Designing a minibinder for a Bordetella bronchiseptica nucleotidyltransferase domain-containing protein

Target sequence: MRHLDRVIEWLLVALDLADVTGVWLYGSYVRGAPDARDVDVMVRFKDGRADHAVKLRRRIEAEFEREFALPLHAIFLSEKEFREEATRVFVVLREAQRIK

Starting binder: SEARKFLEEVKKNLDLFAEELEKFKSEAKKDEKKEKSAEEMEEAFKKLEDILKSVDEGDEEVNEEVREELKKIIMKMIEILNQ

Predicted complex (target, then binder):
């Protein structure tokens, strides 16, 4: 099993929540860079759940680094923020892999 | 002025939107199953260009209605990326 497959499986379990409406991997790690030093993930979540999203982000970043010995850099955007930042989201996601 | 900032950001990245459209069109030439996605992306991109052109030509004001329409189009393009 590839290291990327283990990361995807772990993230899917950790982010298997109704509040999470989308998950994307991006950056050098998902592009297969041999010396990637971190994993980048973008998470879209339901509006009105910012406090829960902050706690979730902190938890998964800590647990991920403990599990994989790599930093996880997570960007959480609400549904509204996703739309408000649509141009920047497009720029990031054009080379991303959606996993949820 | 948020509408103008958003419009300027779209203009700044217009080449990236065009680049993605060309990728979709190239994939559609190789895989018939991807023709609908390429058509949808092209329609969205054309709407984006039409709005920007109308603003540049003075036929449409830079306001929140234009900003919301651009967001809607770009969100559609994001959904197509995820297909």
């Amino acid at each position: 099993m590839r290291h990327l497959d283990r990361v995807i499986e772990w993230l899917l379990v950790a982010l298997d929540l109704a509040d999470v409406t989308g998950v994307w991997l991006y950056g050098s790690y998902v592009r297969g860079a041999p010396d990637a030093r971190d994993v980048d993930v973008m998470v879209r979540f339901k509006d009105g759940r910012a406090d829960h999203a902050v706690k979730l982000r902190r938890r998964i970043e800590a647990e991920f680094e403990r599990e994989f010995a790599l930093p996880l850099h997570a960007i959480f955007l609400s549904e509204k923020e996703f739309r408000e930042e649509a141009t920047r989201v497009f720029v990031v996601l054009r080379e991303a892999q959606r996993i949820k | 002025s948020e509408a103008r900032k958003f419009l300027e950001e779209v203009k700044k990245n217009l080449d990236l939107f065009a680049e993605e459209l060309e990728k979709f069109k190239s994939e559609a030439k190789k895989d018939e199953k991807k023709e609908k996605s390429a058509e949808e992306m092209e329609e969205a991109f054309k709407k984006l260009e039409d709005i920007l052109k109308s603003v540049d030509e003075g036929d449409e004001e830079v306001n929140e209605e234009v900003r919301e329409e651009l967001k809607k189009i770009i969100m559609k393009m994001i959904e197509i990326l995820n297909q």

All structures and binding effects here are computational predictions, with no experimental measurement behind them.

1. The starting binder is the first template, the running best against which each trial is judged. What does M77E+I78L+E79P do to its third helix, where M77 rests on target F90, I78 on target A86, V89 and F90, and E79 has no steady partner? The variant is predicted to bind far worse, with no reliable placement. Proline probably disrupts the helix, though the other mutations may contribute.

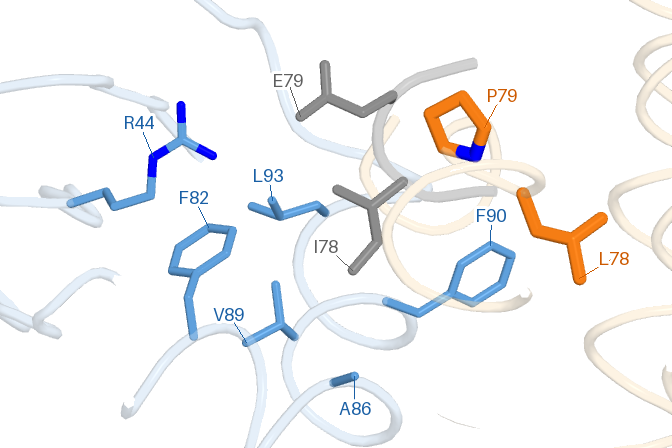
I78L and E79P overlaid on the template's pose near target A86, V89 and F90, with old side chains gray, new ones orange and target residues blue. In every panel, a dashed line is a polar contact in that particular model; the text follows the consensus of the predictions, so the two can differ.

2. Binder V55 lies off the interface, K71 forms a salt bridge with target E84, and N82 contacts target W24 and R98. How does V55A+K71G+N82Q fare? It underperforms in silico. Q82 keeps W24 and hydrogen-bonds to the target's L93 backbone, but G71 only grazes the surface. Glycine may also loosen the helix.

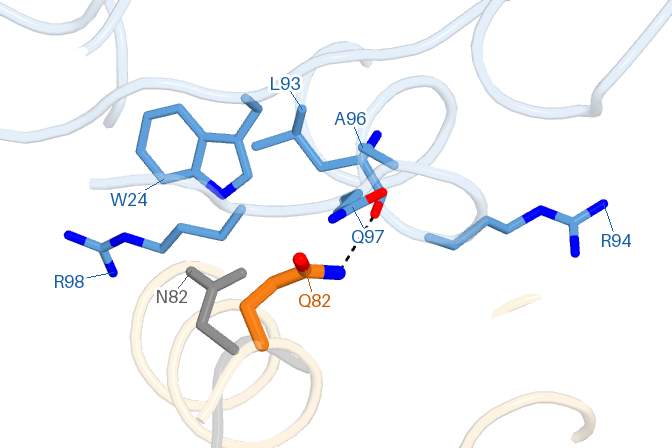
N82Q beside target W24, L93 and R98.

3. What about E9Q+F17Y+R67H, given that binder E9 pairs with target R88, F17 leans on target T87 and F90, and R67 pairs with target E84? The modelled interaction gets weaker. Both salt bridges vanish and Y17 keeps only F90, so the loss could be electrostatic, a matter of packing, or both.

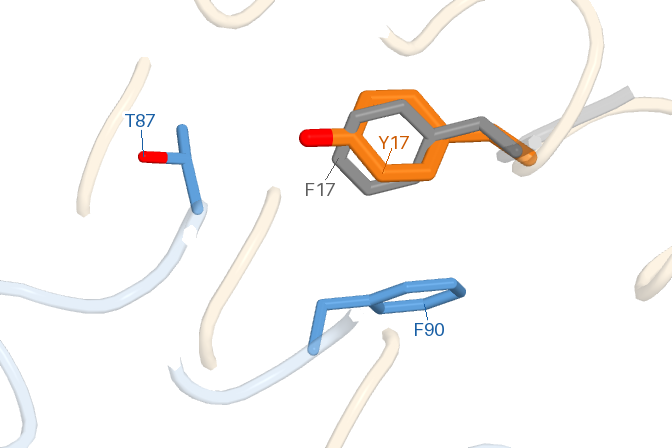
F17Y with target T87 and F90.

4. Suppose the same binder residues, facing target R88, T87, F90 and E84, become E9D+F17Y+R67Y? Predicted binding is far worse. D9 keeps its charge but no longer pairs with R88, and Y67 finds no steady partner. Since F17Y is shared with trial 3, the steeper fall points to binder position 9, 67 or both.

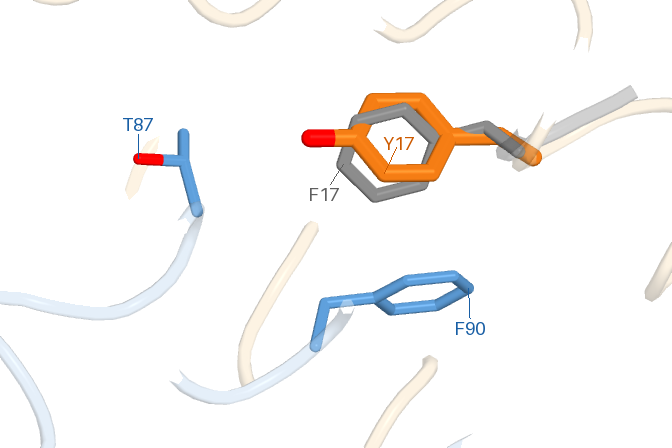
F17Y near target T87 and F90.

5. Binder K71 meets target E84, I74 touches target A86, and M75 covers target F82, R83 and A86. Where does K71V+I74L+M75N lead? To a much weaker modelled interaction. L74 retains A86, V71 makes only glancing contact, and N75 hydrogen-bonds to the R83 backbone while giving up F82 and A86. That bond probably cannot repay the lost nonpolar packing.

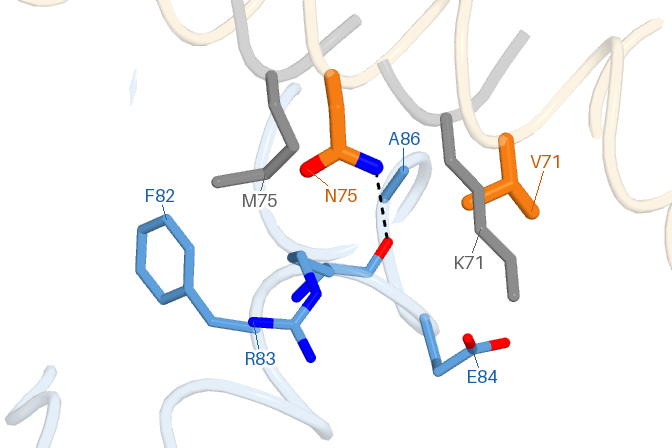
M75N and K71V by target F82, R83, E84 and A86.

6. What follows from V10T+I74E+M75D, when binder V10 brushes target T87, I74 sits on target A86, and M75 spans target F82, R83 and A86? The mutations are predicted to impair binding severely, and no convincing complex emerges. Carboxylates are costly to strip of water, which likely makes them poor partners for this largely nonpolar patch.

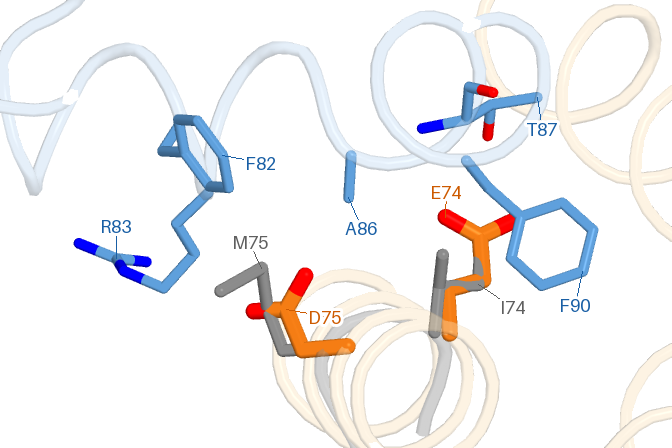
M75D and I74E overlaid on the template's pose near target F82, R83 and A86.

7. Binder E9 and E20 pair with target R88 and R94 respectively, while N82 lies against target W24 and R98. What is the effect of E9K+E20K+N82R? It underperforms badly in silico, with no trustworthy binding geometry. Each mutation puts a positive charge near a target arginine, so repulsion is a plausible cause.

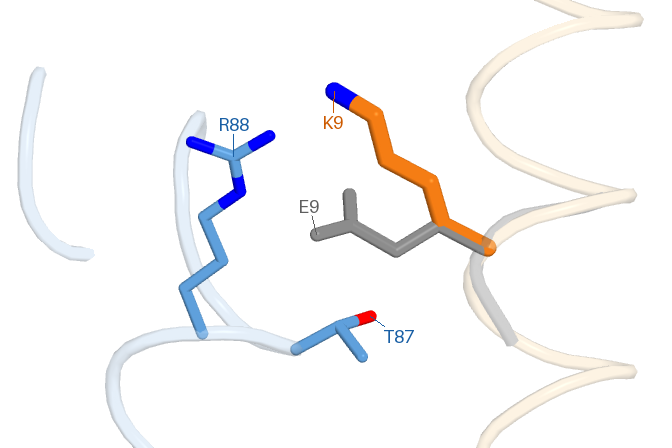
E9K overlaid on the template's pose near target T87 and R88.

8. How does V10S+E68D+K71H compare, with binder V10 at the edge of target T87, E68 near the like-charged target E84, and K71 paired with E84? It is predicted to bind much worse. H71 packs against target F82 and R83, D68 skims R83, and S10 makes no steady contact. These contacts explain little, though serine may weaken the binder's own core.

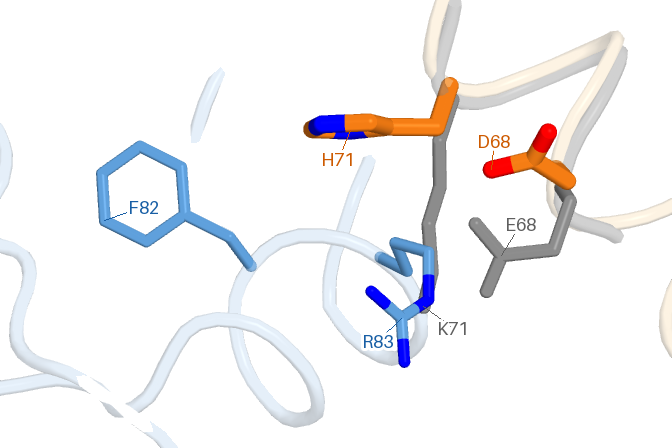
K71H and E68D near target F82 and R83, with the old binder overlaid on the new pose.

9. Binder E9 pairs with target R88, F17 touches target T87 and F90, and E79 has no fixed partner. What comes of E9D+F17H+E79D? The modelled interaction weakens sharply. D79 gains salt bridges to target R44 and R98, but D9 loses R88 and H17 loses T87. Poorer packing along the first helix may outweigh the new charge pairs.

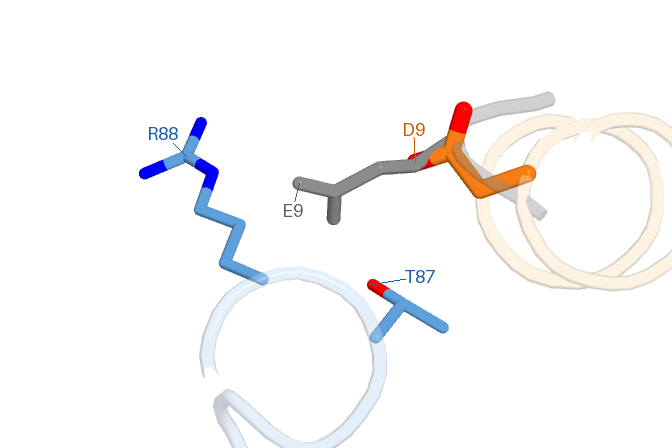
E9D with target T87 and R88.

10. And F17M+E60L+L81M, where binder F17 meets target T87 and F90, E60 sits in a loop off the interface, and L81 rests on target F90, L93 and R94? Predicted binding is about the same, so the template stays. M17 holds F90, M81 keeps all of leucine's partners, and L60 stays clear of the target. Flexible, nonpolar methionine seems an adequate substitute at the interface.

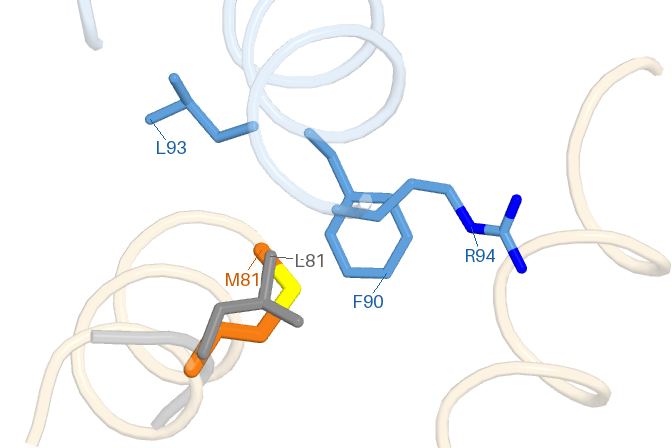
L81M against target F90, L93 and R94.

11. Binder F6 grazes target E84 and T87, while E20 and L81 both contact target F90 and R94. What happens with F6Y+E20W+L81Y? The variant is predicted to bind far worse and cannot be placed with confidence. The large new rings may crowd the space around F90.

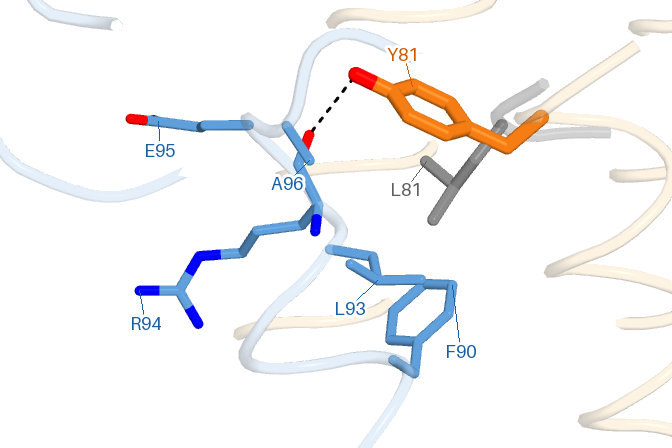
L81Y near target F90, L93 and R94.

12. What does L16F+E20I+N82E bring, given binder L16 on target V91, E20 paired with target R94, and N82 on target W24 and R98? It is predicted to impair binding. F16 adds contact with R94, and E82 keeps W24 while pairing with R98. However, R94 loses its salt bridges to binder positions 19 and 20, and a greasy isoleucine may suit that charged neighbourhood poorly.

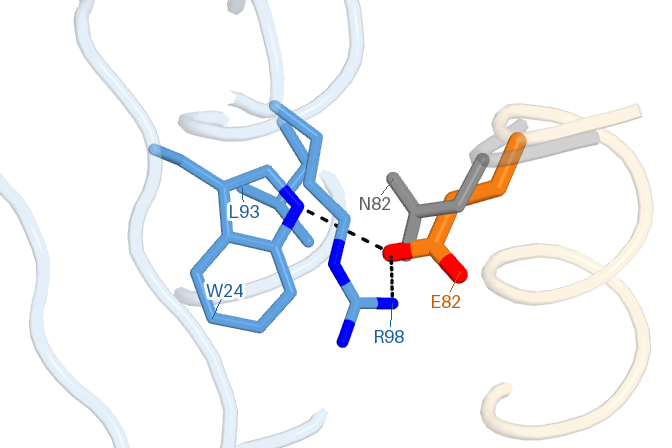
N82E beside target W24, L93 and R98.

13. Binder M75 covers target F82, R83 and A86, L81 meets target F90, L93 and R94, and N82 hydrogen-bonds to target W24. How does M75A+L81Y+N82E perform? It underperforms heavily in silico, leaving the complex uncertain. Alanine probably leaves a gap, and tyrosine at 81 may be too bulky, as trial 11 also suggests.

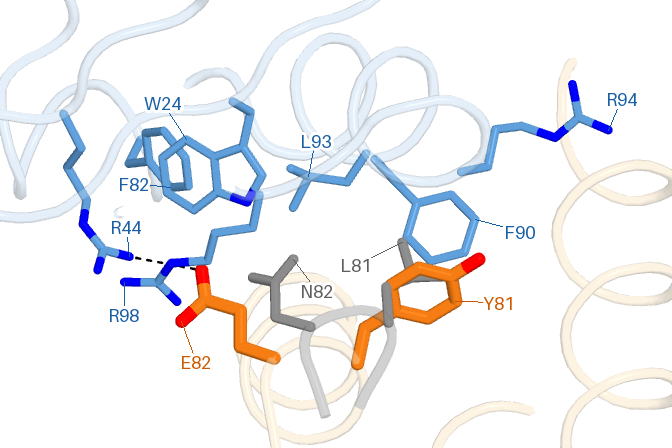
N82E and L81Y near target W24, F90, L93 and R98.

14. What of F17V+E20L+K23R, with binder F17 on target T87 and F90, E20 paired with target R94, and K23 close to that arginine? The modelled interaction becomes far weaker, with no dependable arrangement. Valine may be too short to reach F90, and a positive charge remains near R94 after an acidic partner is removed.

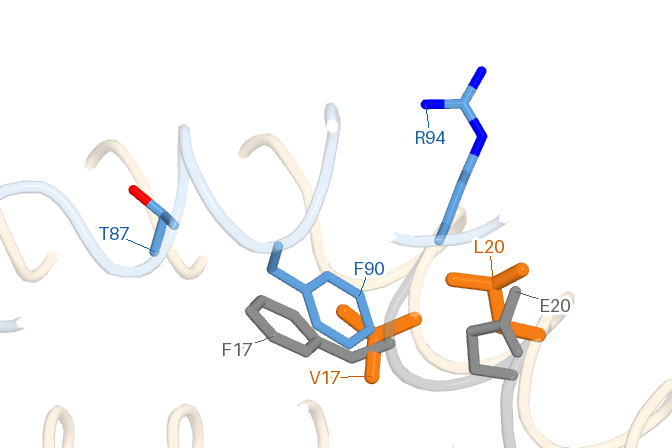
E20L and F17V near target T87, F90 and R94.

15. Binder S26 lies off the interface, K71 pairs with target E84, and M75 covers target F82, R83 and A86. What is the result of S26A+K71Q+M75L? It outperforms the template in silico and replaces it. Q71 trades the salt bridge for packing on R83 and a hydrogen bond to its backbone, while L75 keeps methionine's partners. Leucine may fit more snugly and A26 may steady its helix, but no mutation can be credited alone.

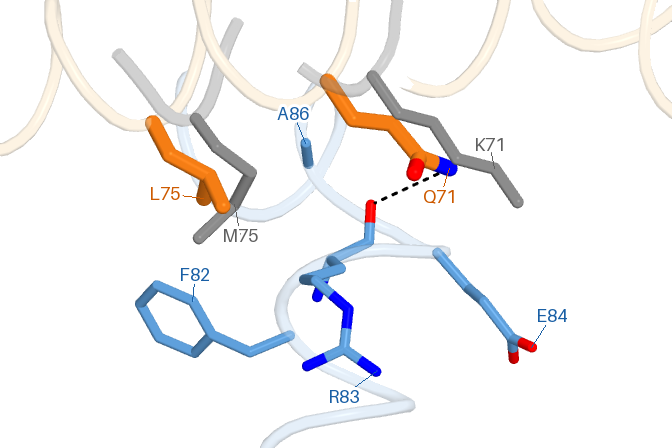
M75L and K71Q by target F82, R83, E84 and A86.

16. In this template, binder Q71 bonds to the target's R83 backbone, while E20 and L81 contact target F90 and R94. How does E20Q+Q71Y+L81E fare? Predicted binding is essentially unchanged, and the template is kept. Y71 spreads over target F82, R83 and A86, Q20 retains its packing without the salt bridge, and E81 lies along target F90, L93 and R94. Gains and losses may cancel.

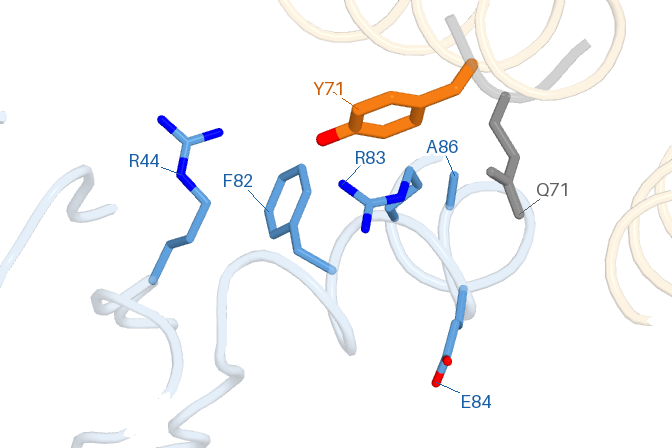
Q71Y near target F82, R83 and A86.

17. Binder L16, F17 and I74 all touch target F90, with L16 also on target V91 and R94, and I74 on target A86. What does L16E+F17Y+I74W do? It is predicted to impair binding greatly, and no credible complex forms. Added charge, a hydroxyl and a bulky ring probably disturb the close nonpolar fit around F90.

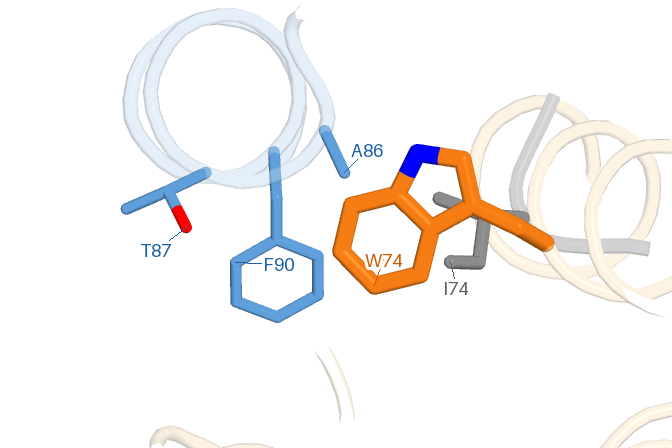
I74W near target A86, T87 and F90.

18. What about F17L+Q71L+I74K, where binder F17 rests on target F90, Q71 bonds to the target's R83 backbone, and I74 contacts target A86 and F90? The modelled interaction is much weaker and its geometry unresolved. Leucine cannot make glutamine's hydrogen bond, and lysine likely pays to bury its charge.

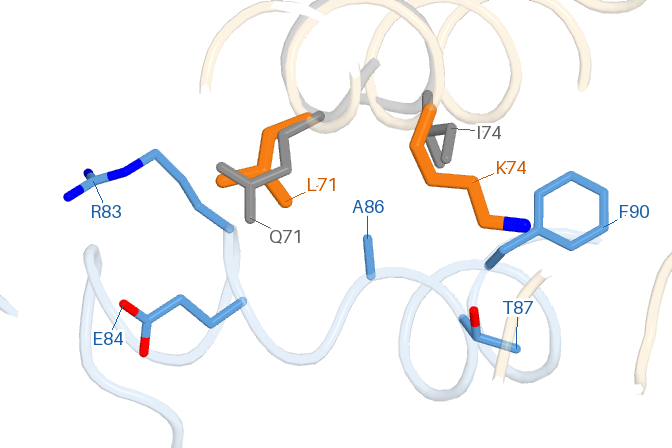
I74K and Q71L near target R83, A86 and F90.

19. Binder E69 has no steady partner, L81 contacts target F90 and R94, and N82 hydrogen-bonds to target W24 and the backbone of L93 and A96. Where does E69K+L81M+N82S lead? It is predicted to improve binding and becomes the template. M81 adds L93, S82 keeps the W24 bond and packs on target R98, and K69 stays off the interface. The smaller serine may let the helix end settle closer, although the mutations are not tested separately.

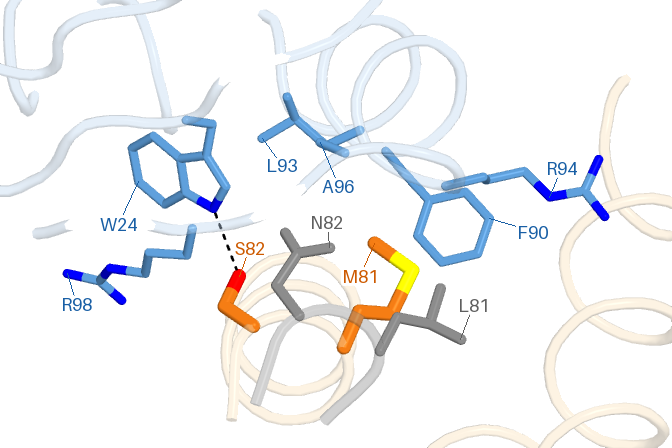
N82S and L81M among target W24, F90, L93 and R98.

The best design overall carries S26A+E69K+K71Q+M75L+L81M+N82S. It is predicted to bind far better than the starting binder, with a confidently modelled interface.

Final binder: SEARKFLEEVKKNLDLFAEELEKFKAEAKKDEKKEKSAEEMEEAFKKLEDILKSVDEGDEEVNEEVREKLQKIILKMIEIMSQ

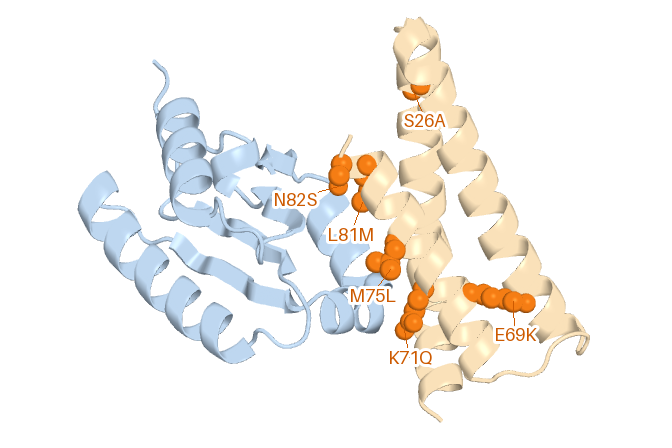
The final complex, with the target pale blue, the binder pale orange and side chains that differ from the start as orange spheres.

The predictions favor a nonpolar centre around target F82, A86, V89, F90, V91 and L93, covered by binder L16, F17, I74, L75, M77, I78 and M81. Position 17 appears to want phenylalanine or methionine, 74 isoleucine, and 75 leucine or methionine. Position 81 accepts a leucine, methionine or even glutamate, but both variants with tyrosine there fare badly.

At the rim, the predictions favor glutamine at binder 71 against target R83 and serine at 82 bonded to target W24. Binder E19 and E20 pair with target R94, and E79 with target R44 and R98, while E9 and N13 rest on target T87. Because mutations always come in groups, these preferences are inferences. They argue against proline or glycine in the third helix, charges at 74 or 75, extra bulk around target F90, and new positive charges facing the target's arginines.